# Minibinder design against a bacterial universal stress protein

The starting design is a 63-residue minibinder that pairs its first strand with a strand of the target, a bacterial universal stress protein. Its second helix lies against a target helix and the target's N-terminus.

Target: MFHPQNILVPTDFSADSDQAFRTAQSIASRYHARIFLLHVINSVVQQCVADYSINKSIADRLLSESIVFSNEKLQETIDKNQGIGNIKVIYNVRRGKPYEEILEEAVQRDVDLIIIASHGKTGLRKYFIGSVAEKVIKEAKCPVLLLRSRGEEEVLLCIL

Starting design: MKEFIKEVLEADGVDPDEQLDVLLDDIFELVKSNPDLVVDLIIPSKNPNKPGPIRFTLAKKKQ

Predicted starting complex, target first:
């Protein structure tokens, strides 16, 4: 069934993930769908902070601040990309391995389309988005739109 | 092109519907408007003999 009603957009707050969100808004307006905008706080990064800090109290505060920051960035993403209609956007922050949390959100929200960017713009986040997208594609139970930049030697199956 | 995508999906046990036409039109317009953008449409396979999803790569033809 190719009638998206619940569209999931993972974001790492990069320009590429913003493009994925704008694409989702365009599609959602046509189908009268709602969008779930998701940021995952990577558990590997959180574990490194905890190990480095030694003090549990400091680690808990840093996690709490990361959650607050993520929610603020999600709201900013919605605000700066507001341009089309009365599209319902619900945002959430999860913690864990990004691809696992994306797939879990898809189950919990009965997602029927995932729109995901291939790469983020930052060096540290480039690996996160690329490998995350590939694992999501492999395991997703619904259609996925993967947005990526064109390579010069791309072999295209379907060209318009 | 839509017919090719539908035939591949049907061969893999995935039933296309008229909403696929609408989705494909949206993707086609997106790639026509953005020459440097590539969109992969990835569909979970219903064929138990195939190990992975069906993947279509869509982009504007370069001059």

Backbone hydrogen bonds join binder Asp36, Val38, Asp40 and Ile42 to target Arg150, Arg148, Leu146 and Val144, respectively. The binder's second helix covers target Phe2, His3, Arg30 and Tyr31. All structures and effects of edits described here come from computational prediction, not measurement. Each candidate is made from the best design so far, the baseline, and is compared with it. Edits carry forward only when a candidate ranks better.

## 1. I5V, Q19M, R55S

Binder Gln19 rests against target Phe2, His3 and Tyr31, binder Arg55 sits near target Arg148, and binder Ile5 has no lasting contact. The candidate ranks worse. Met19 keeps the glutamine's contacts and Ser55 removes a pairing of like charges, so the contacts do not explain the decline.

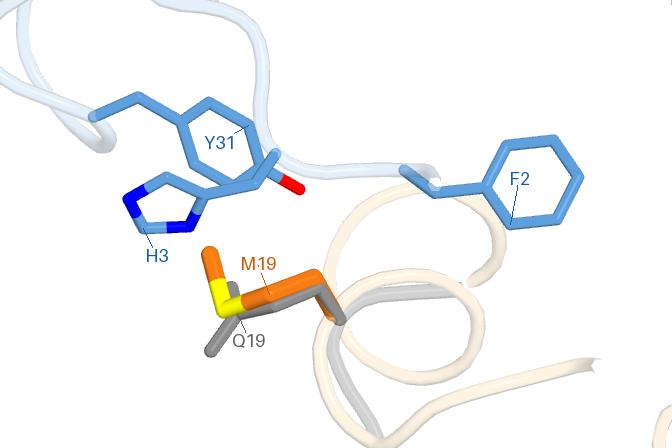
Q19M beside target Phe2, His3 and Tyr31, with the old side chain gray, the new one orange and target residues blue. Dashes in these pictures mark polar contacts in a single prediction; the text follows the consensus of the predictions, so the two can differ.

## 2. N34D, R55Q, L58F

Binder Asn34 and Leu58 only graze target Gln19 and Cys158, respectively, while binder Arg55 neighbors target Arg148. The ranking is essentially unchanged. None of the new residues makes a firm contact, and removing the positive charge at position 55 brings no net gain in this combination.

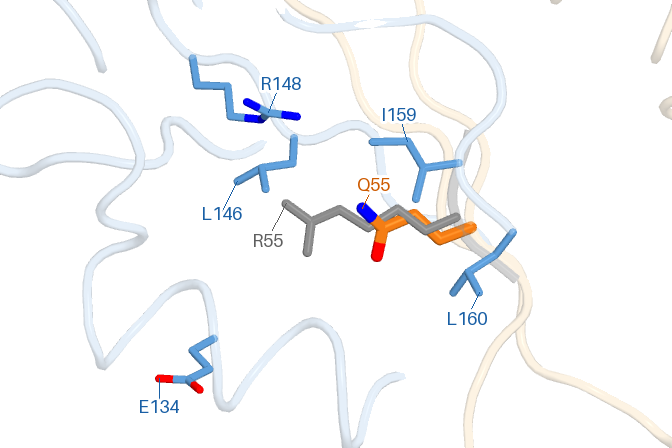
R55Q with target Glu134, Leu146 and Arg148.

## 3. L20A, L41F, I43L

Binder Leu20 and Ile43 both touch target Phe2, and binder Leu41 lies on target Leu145. These edits are expected to reduce affinity. Phe41 keeps its partner, but Ala20 loses contact and Leu43 shifts to target Pro143. Binder Val14 and Gln19 also let go of target Phe2, so uncovering that aromatic ring is a likely cost.

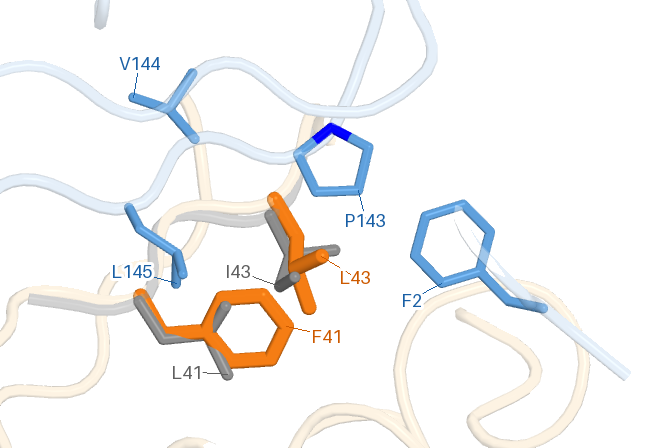
L41F and I43L with target Phe2, Pro143, Val144 and Leu145.

## 4. D17S, V38E, A59G

Binder Val38 lies against target Arg148 and Arg150, while binder Asp17 and Ala59 brush the target's N-terminus and C-terminal tail, respectively. The result ranks below the baseline. Glu38 forms salt bridges with both arginines, but Gly59 has no contact and binder Lys61 leaves target Ile159. The new charge pairs may not repay the loss of a strand-favoring valine and a loop loosened by glycine.

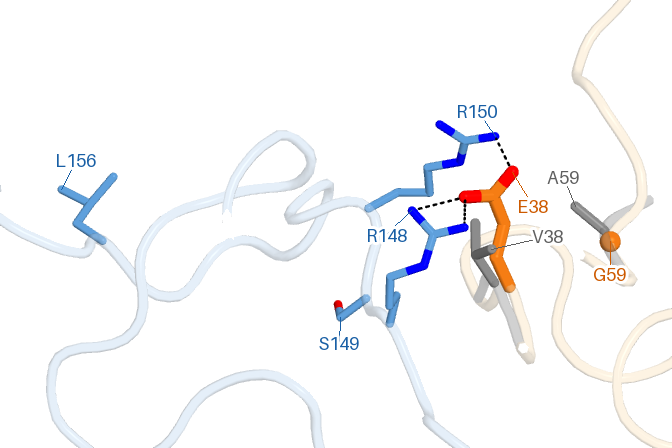
V38E and A59G near target Arg148, Ser149 and Arg150.

## 5. L20K, V39L, P53E

Binder Leu20 contacts target Phe2, binder Val39 sits on target Leu145 and Leu147, and binder Pro53 skims target Ile137. This candidate ranks far worse. The binder can no longer be placed reliably, so its contacts are unknown. A charge beside the phenyl ring or extra bulk in the paired strand could be responsible.

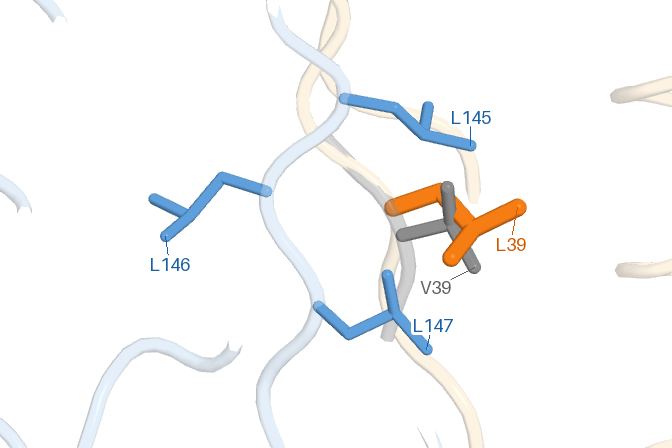
V39L with target Leu145, Leu146 and Leu147.

## 6. Q19D, D26Q, K62R

Binder Gln19 meets target Phe2, His3 and Tyr31, binder Asp26 forms a salt bridge with target Arg30, and binder Lys62 just reaches target Arg150. The candidate ranks better and becomes the baseline.

Asp19 keeps the old contacts and adds a hydrogen bond to target His3. Gln26 gives up the salt bridge, but lies along target Ile27 and Arg30 and hydrogen-bonds to the backbone of target Ser26. Arg62 leans on target Arg150 despite their like charges. The added hydrogen bonds and packing plausibly help, though no single edit can be credited.

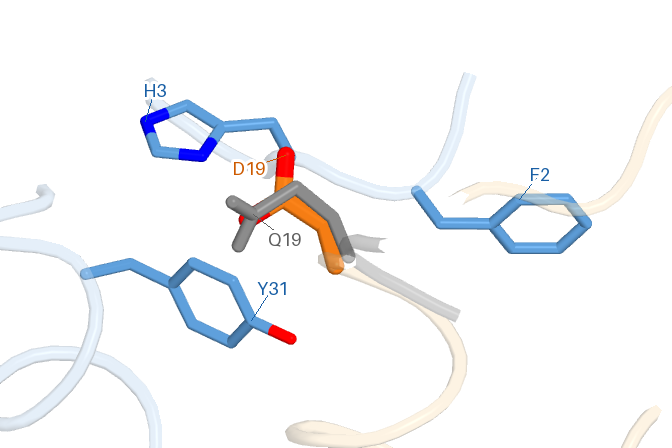
Q19D with target Phe2, His3 and Tyr31.

## 7. D17N, I42V, G52D

Binder Ile42 nestles against target Ile137 and Val144, binder Asp17 grazes target Met1 and Phe2, and binder Gly52 has no stable partner. Predicted affinity stays about level. Val42 loses its packing against target Val144 but retains the backbone bond and the contact with target Ile137, which may suffice here. Asn17 and Asp52 add no firm contact.

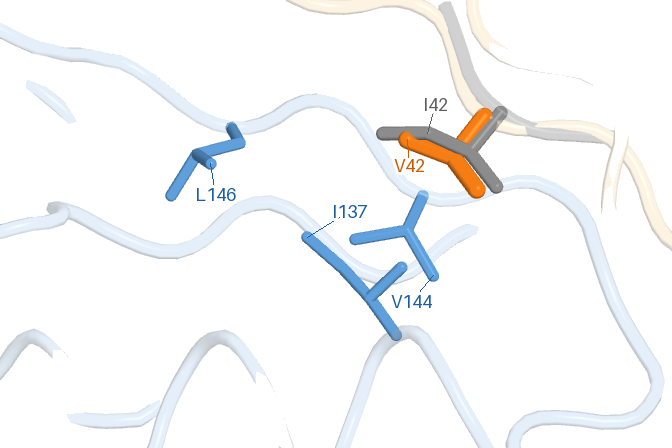
I42V with target Ile137, Val144 and Leu146.

## 8. V38R, P53V, K60M

Binder Val38 touches target Arg148 and Arg150, binder Lys60 shares a backbone hydrogen bond with the latter, and binder Pro53 skims target Ile137. A large reduction in affinity is predicted. Val53 and Met60 behave like their predecessors, whereas Arg38 stops touching target Arg150 and puts positive charge beside target Arg148. Repulsion within the strand pairing is the likeliest cause.

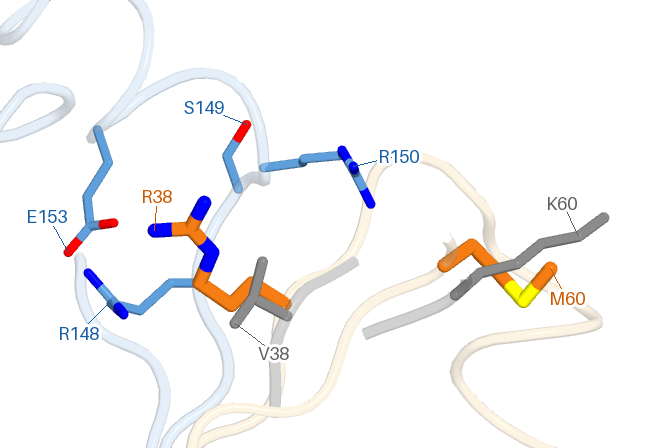
V38R and K60M with target Arg148, Arg150 and Glu153.

## 9. D17N, L20F, V22L

Binder Asp17 lightly touches target Met1 and Phe2, binder Leu20 contacts target Phe2, and binder Val22 rests on target Tyr31. Together the edits are expected to enhance affinity, and all three enter the baseline.

Asn17 settles against target Met1 and Phe2, hydrogen-bonding to the latter's backbone. Phe20 offers that phenylalanine an aromatic partner, and Leu22 spans target Arg30 and Tyr31. D17N made no such bond in candidate 7, which suggests that its role depends on the larger hydrophobic side chains nearby.

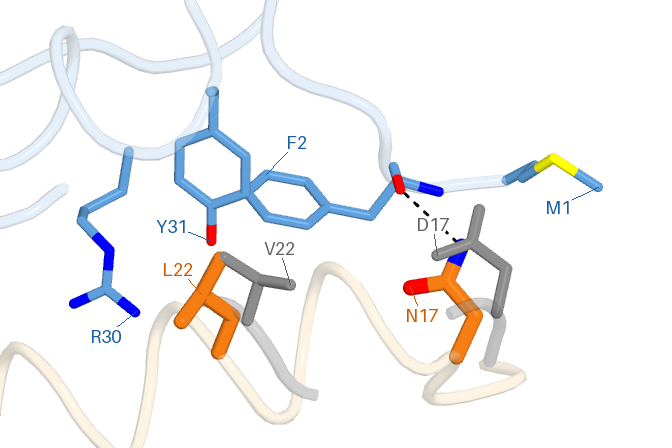
D17N and V22L with target Met1, Phe2, Arg30 and Tyr31.

## 10. N17W, F20Y, D36Q

Binder Asn17 and Phe20 hold target Phe2, and binder Asp36 pairs with the backbone of target Arg150. The candidate ranks worse. Tyr20 and Gln36 preserve their contacts, but Trp17 disengages and binder Asp19 loses its hydrogen bonds to target His3 and Tyr31. Disruption of this polar network probably explains the drop.

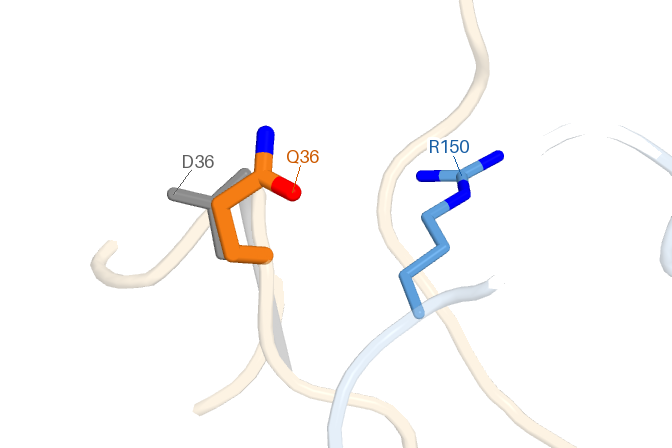
D36Q beside target Arg150.

## 11. N17Q, F20H, I42L

Binder Asn17 contacts target Met1 and Phe2, binder Phe20 also meets the latter, and binder Ile42 sits on target Ile137 and Val144. Affinity is expected to fall. His20 and Leu42 keep their partners, while Gln17 makes only a backbone bond to target Met1. Binder Asp19 gains a backbone bond to target Phe2 but loses its packing there and its hold on target His3, suggesting a poorer fit around the N-terminus.

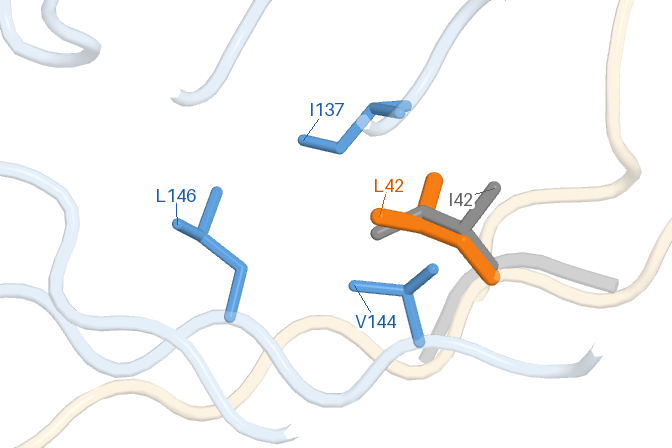
I42L with target Ile137, Val144 and Leu146.

## 12. L22V, I27L, D40W

Binder Leu22 covers target Arg30 and Tyr31, binder Ile27 touches target Leu145, and binder Asp40 lies on target Leu146 while forming a salt bridge with target Arg148. This combination ranks worse. Val22 and Leu27 keep the same partners. Trp40 reaches target Ile129 but sacrifices the salt bridge, which may be worth more than the added surface.

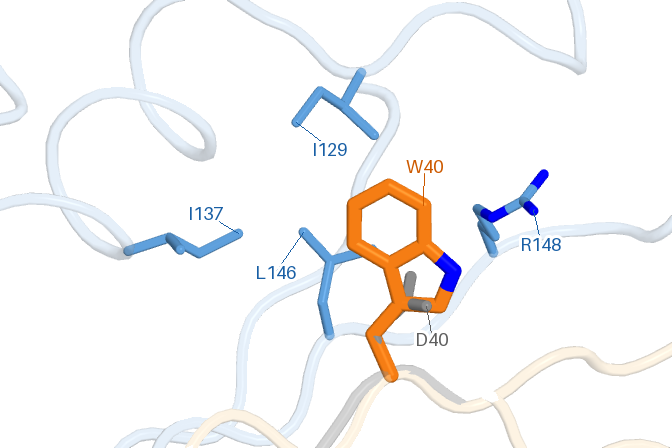
D40W with target Ile129, Ile137, Leu146 and Arg148.

## 13. M1L, V38E, I42V

Binder Met1 grazes target Ile159, binder Val38 contacts target Arg148 and Arg150, and binder Ile42 meets target Ile137 and Val144. The edits are predicted to reduce affinity. Leu1 picks up target Cys158, Glu38 forms a salt bridge with target Arg148, and Val42 loses packing against target Val144. Since I42V appeared tolerated in candidate 7, suspicion falls on glutamate, a poorer strand former than valine.

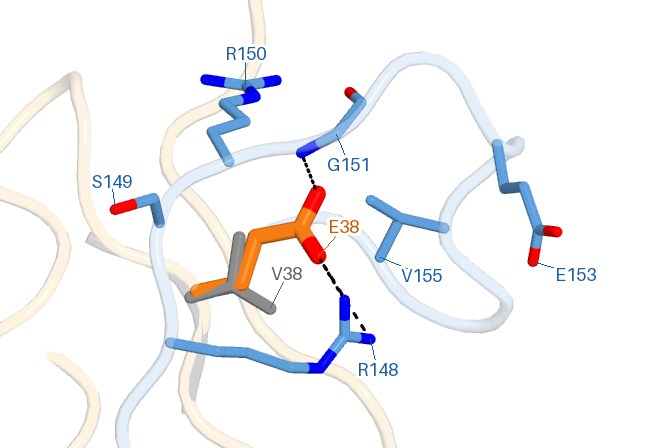
V38E with target Arg148, Arg150 and Glu153.

## 14. L23V, D36N, L58W

Binder Leu23 touches target Phe2 and Ile27, binder Asp36 pairs with target Arg150, and binder Leu58 brushes target Cys158. The candidate ranks far below the baseline. Asn36 keeps the backbone bond and Trp58 finds no partner. Val23 trades packing against target Ile27 for target Tyr31, while binder Asp19, Leu22 and Ile43 each lose a contact. A shorter side chain less suited to a helix may unsettle this whole face.

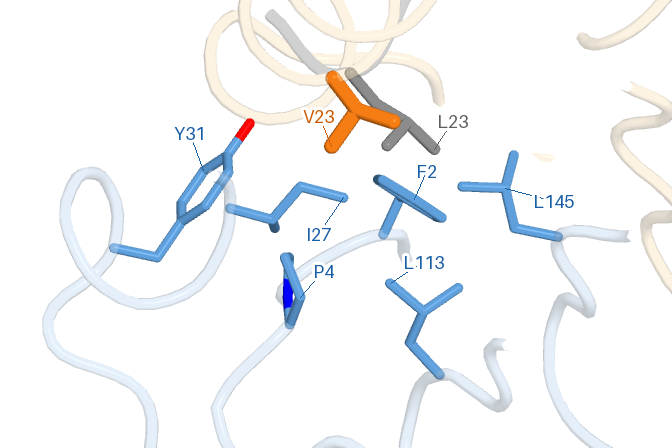
L23V among target Phe2, Ile27, Tyr31 and Leu113.

## 15. D19I, F28Y, V38E

Binder Asp19 engages target Phe2, His3, Pro4 and Tyr31, binder Val38 lies on target Arg148 and Arg150, and binder Phe28 has no persistent contact in this baseline. Expected affinity drops sharply. Tyr28 stays unengaged and Glu38 again forms a salt bridge with target Arg148. Ile19 hardly reaches target Phe2, which binder Asn17 also releases. Losing this N-terminal grip may explain why the drop exceeds those of the earlier V38E candidates.

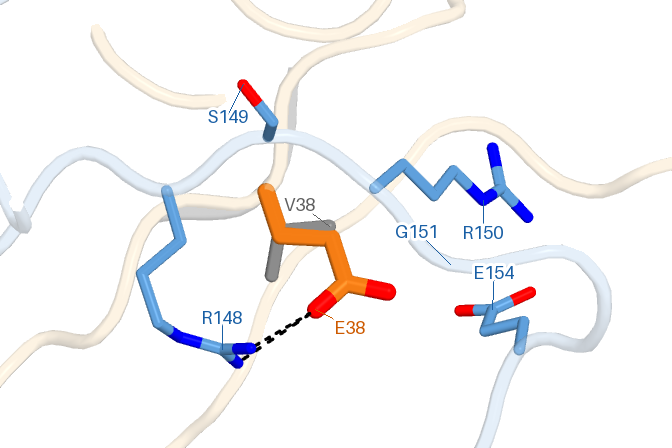
V38E with target Arg148, Arg150 and Glu154.

## 16. D19W, L30Y, R62W

Binder Asp19 hydrogen-bonds to target His3, binder Leu30 skims target Thr23, and binder Arg62 leans on target Arg150. The ranking is much worse. Tyr30 gains a hydrogen bond to target Thr23, and Trp62 moves to target Val155. Trp19 still touches target Phe2, His3 and Tyr31, but lacks the bond to the histidine and the contact with target Pro4. This fits a preference for a small hydrogen-bond acceptor here.

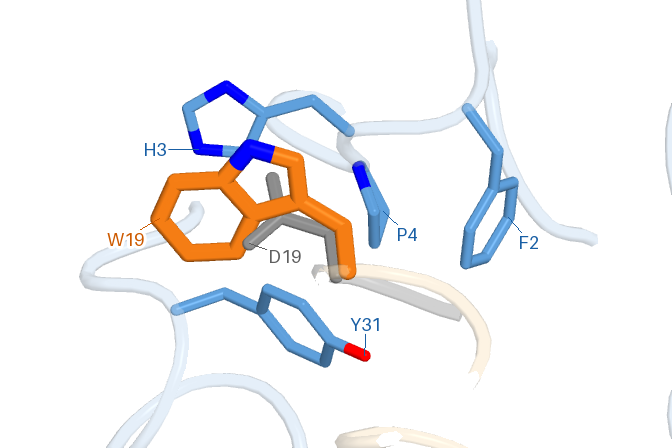
D19W with target Phe2, His3, Pro4 and Tyr31.

## 17. L22P, T57Q, K60A

Binder Leu22 spans target Arg30 and Tyr31, binder Thr57 grazes target Arg148, Leu157 and Cys158, and binder Lys60 has a backbone bond to target Arg150. The candidate ranks worse. Ala60 keeps that bond and Gln57 pairs with the backbone of target Cys158. Pro22 loses target Tyr31, and binder Asn17 and Asp19 lose their hydrogen bonds to the target's N-terminus, possibly because proline distorts the helix.

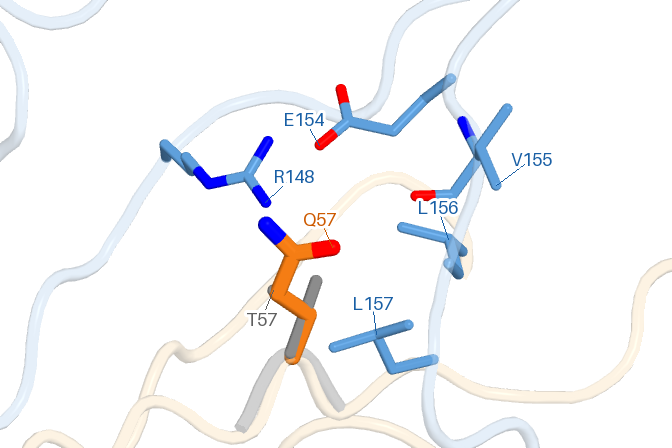
T57Q with target Arg148, Val155 and Leu157.

## The final design and what the target favors

Candidate 9 is the best design overall. It carries D17N, Q19D, L20F, V22L, D26Q and K62R, ranks far better than the start, and has a confidently predicted interface.

Final design: MKEFIKEVLEADGVDPNEDFDLLLDQIFELVKSNPDLVVDLIIPSKNPNKPGPIRFTLAKKRQ

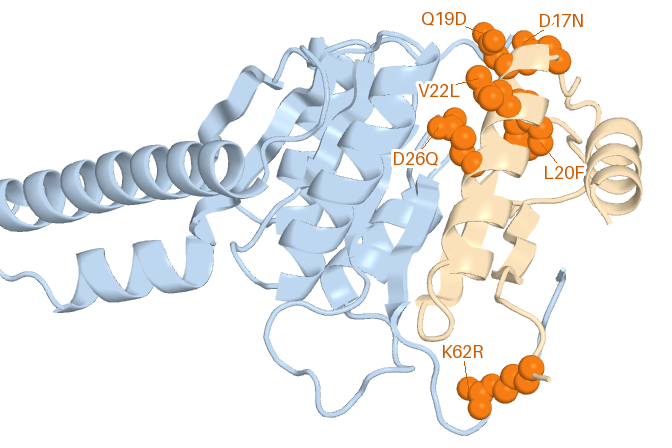
The final complex, with the target pale blue, the binder pale orange and side chains that differ from the start as orange spheres.

Because edits come in groups, preferences at single positions are inferences. In and just before the binder's second helix, the predictions favor short polar side chains, Asn17 and Asp19, that hydrogen-bond to the target's N-terminus. Beside them, hydrophobic binder Phe20, Leu22 and Leu23 cover target Phe2, Ile27 and Tyr31, while binder Gln26 lies along target Arg30.

In the binder's first strand, the predictions favor keeping the backbone pairing and the original side chains. These are an uncharged, branched Val38 by the target's arginines, an acidic Asp40 for target Arg148, and hydrophobic residues at 39 and 41 to 43 for target Ile137 and the stretch from Pro143 to Leu147.

The predictions weigh against either charge at binder position 38, larger side chains at 17, hydrophobic replacements at 19, small or polar residues at 20, proline at 22, valine at 23 and tryptophan at 40. A new salt bridge or peripheral contact does not ensure a better ranking, especially when the hold on target Phe2 and His3 loosens.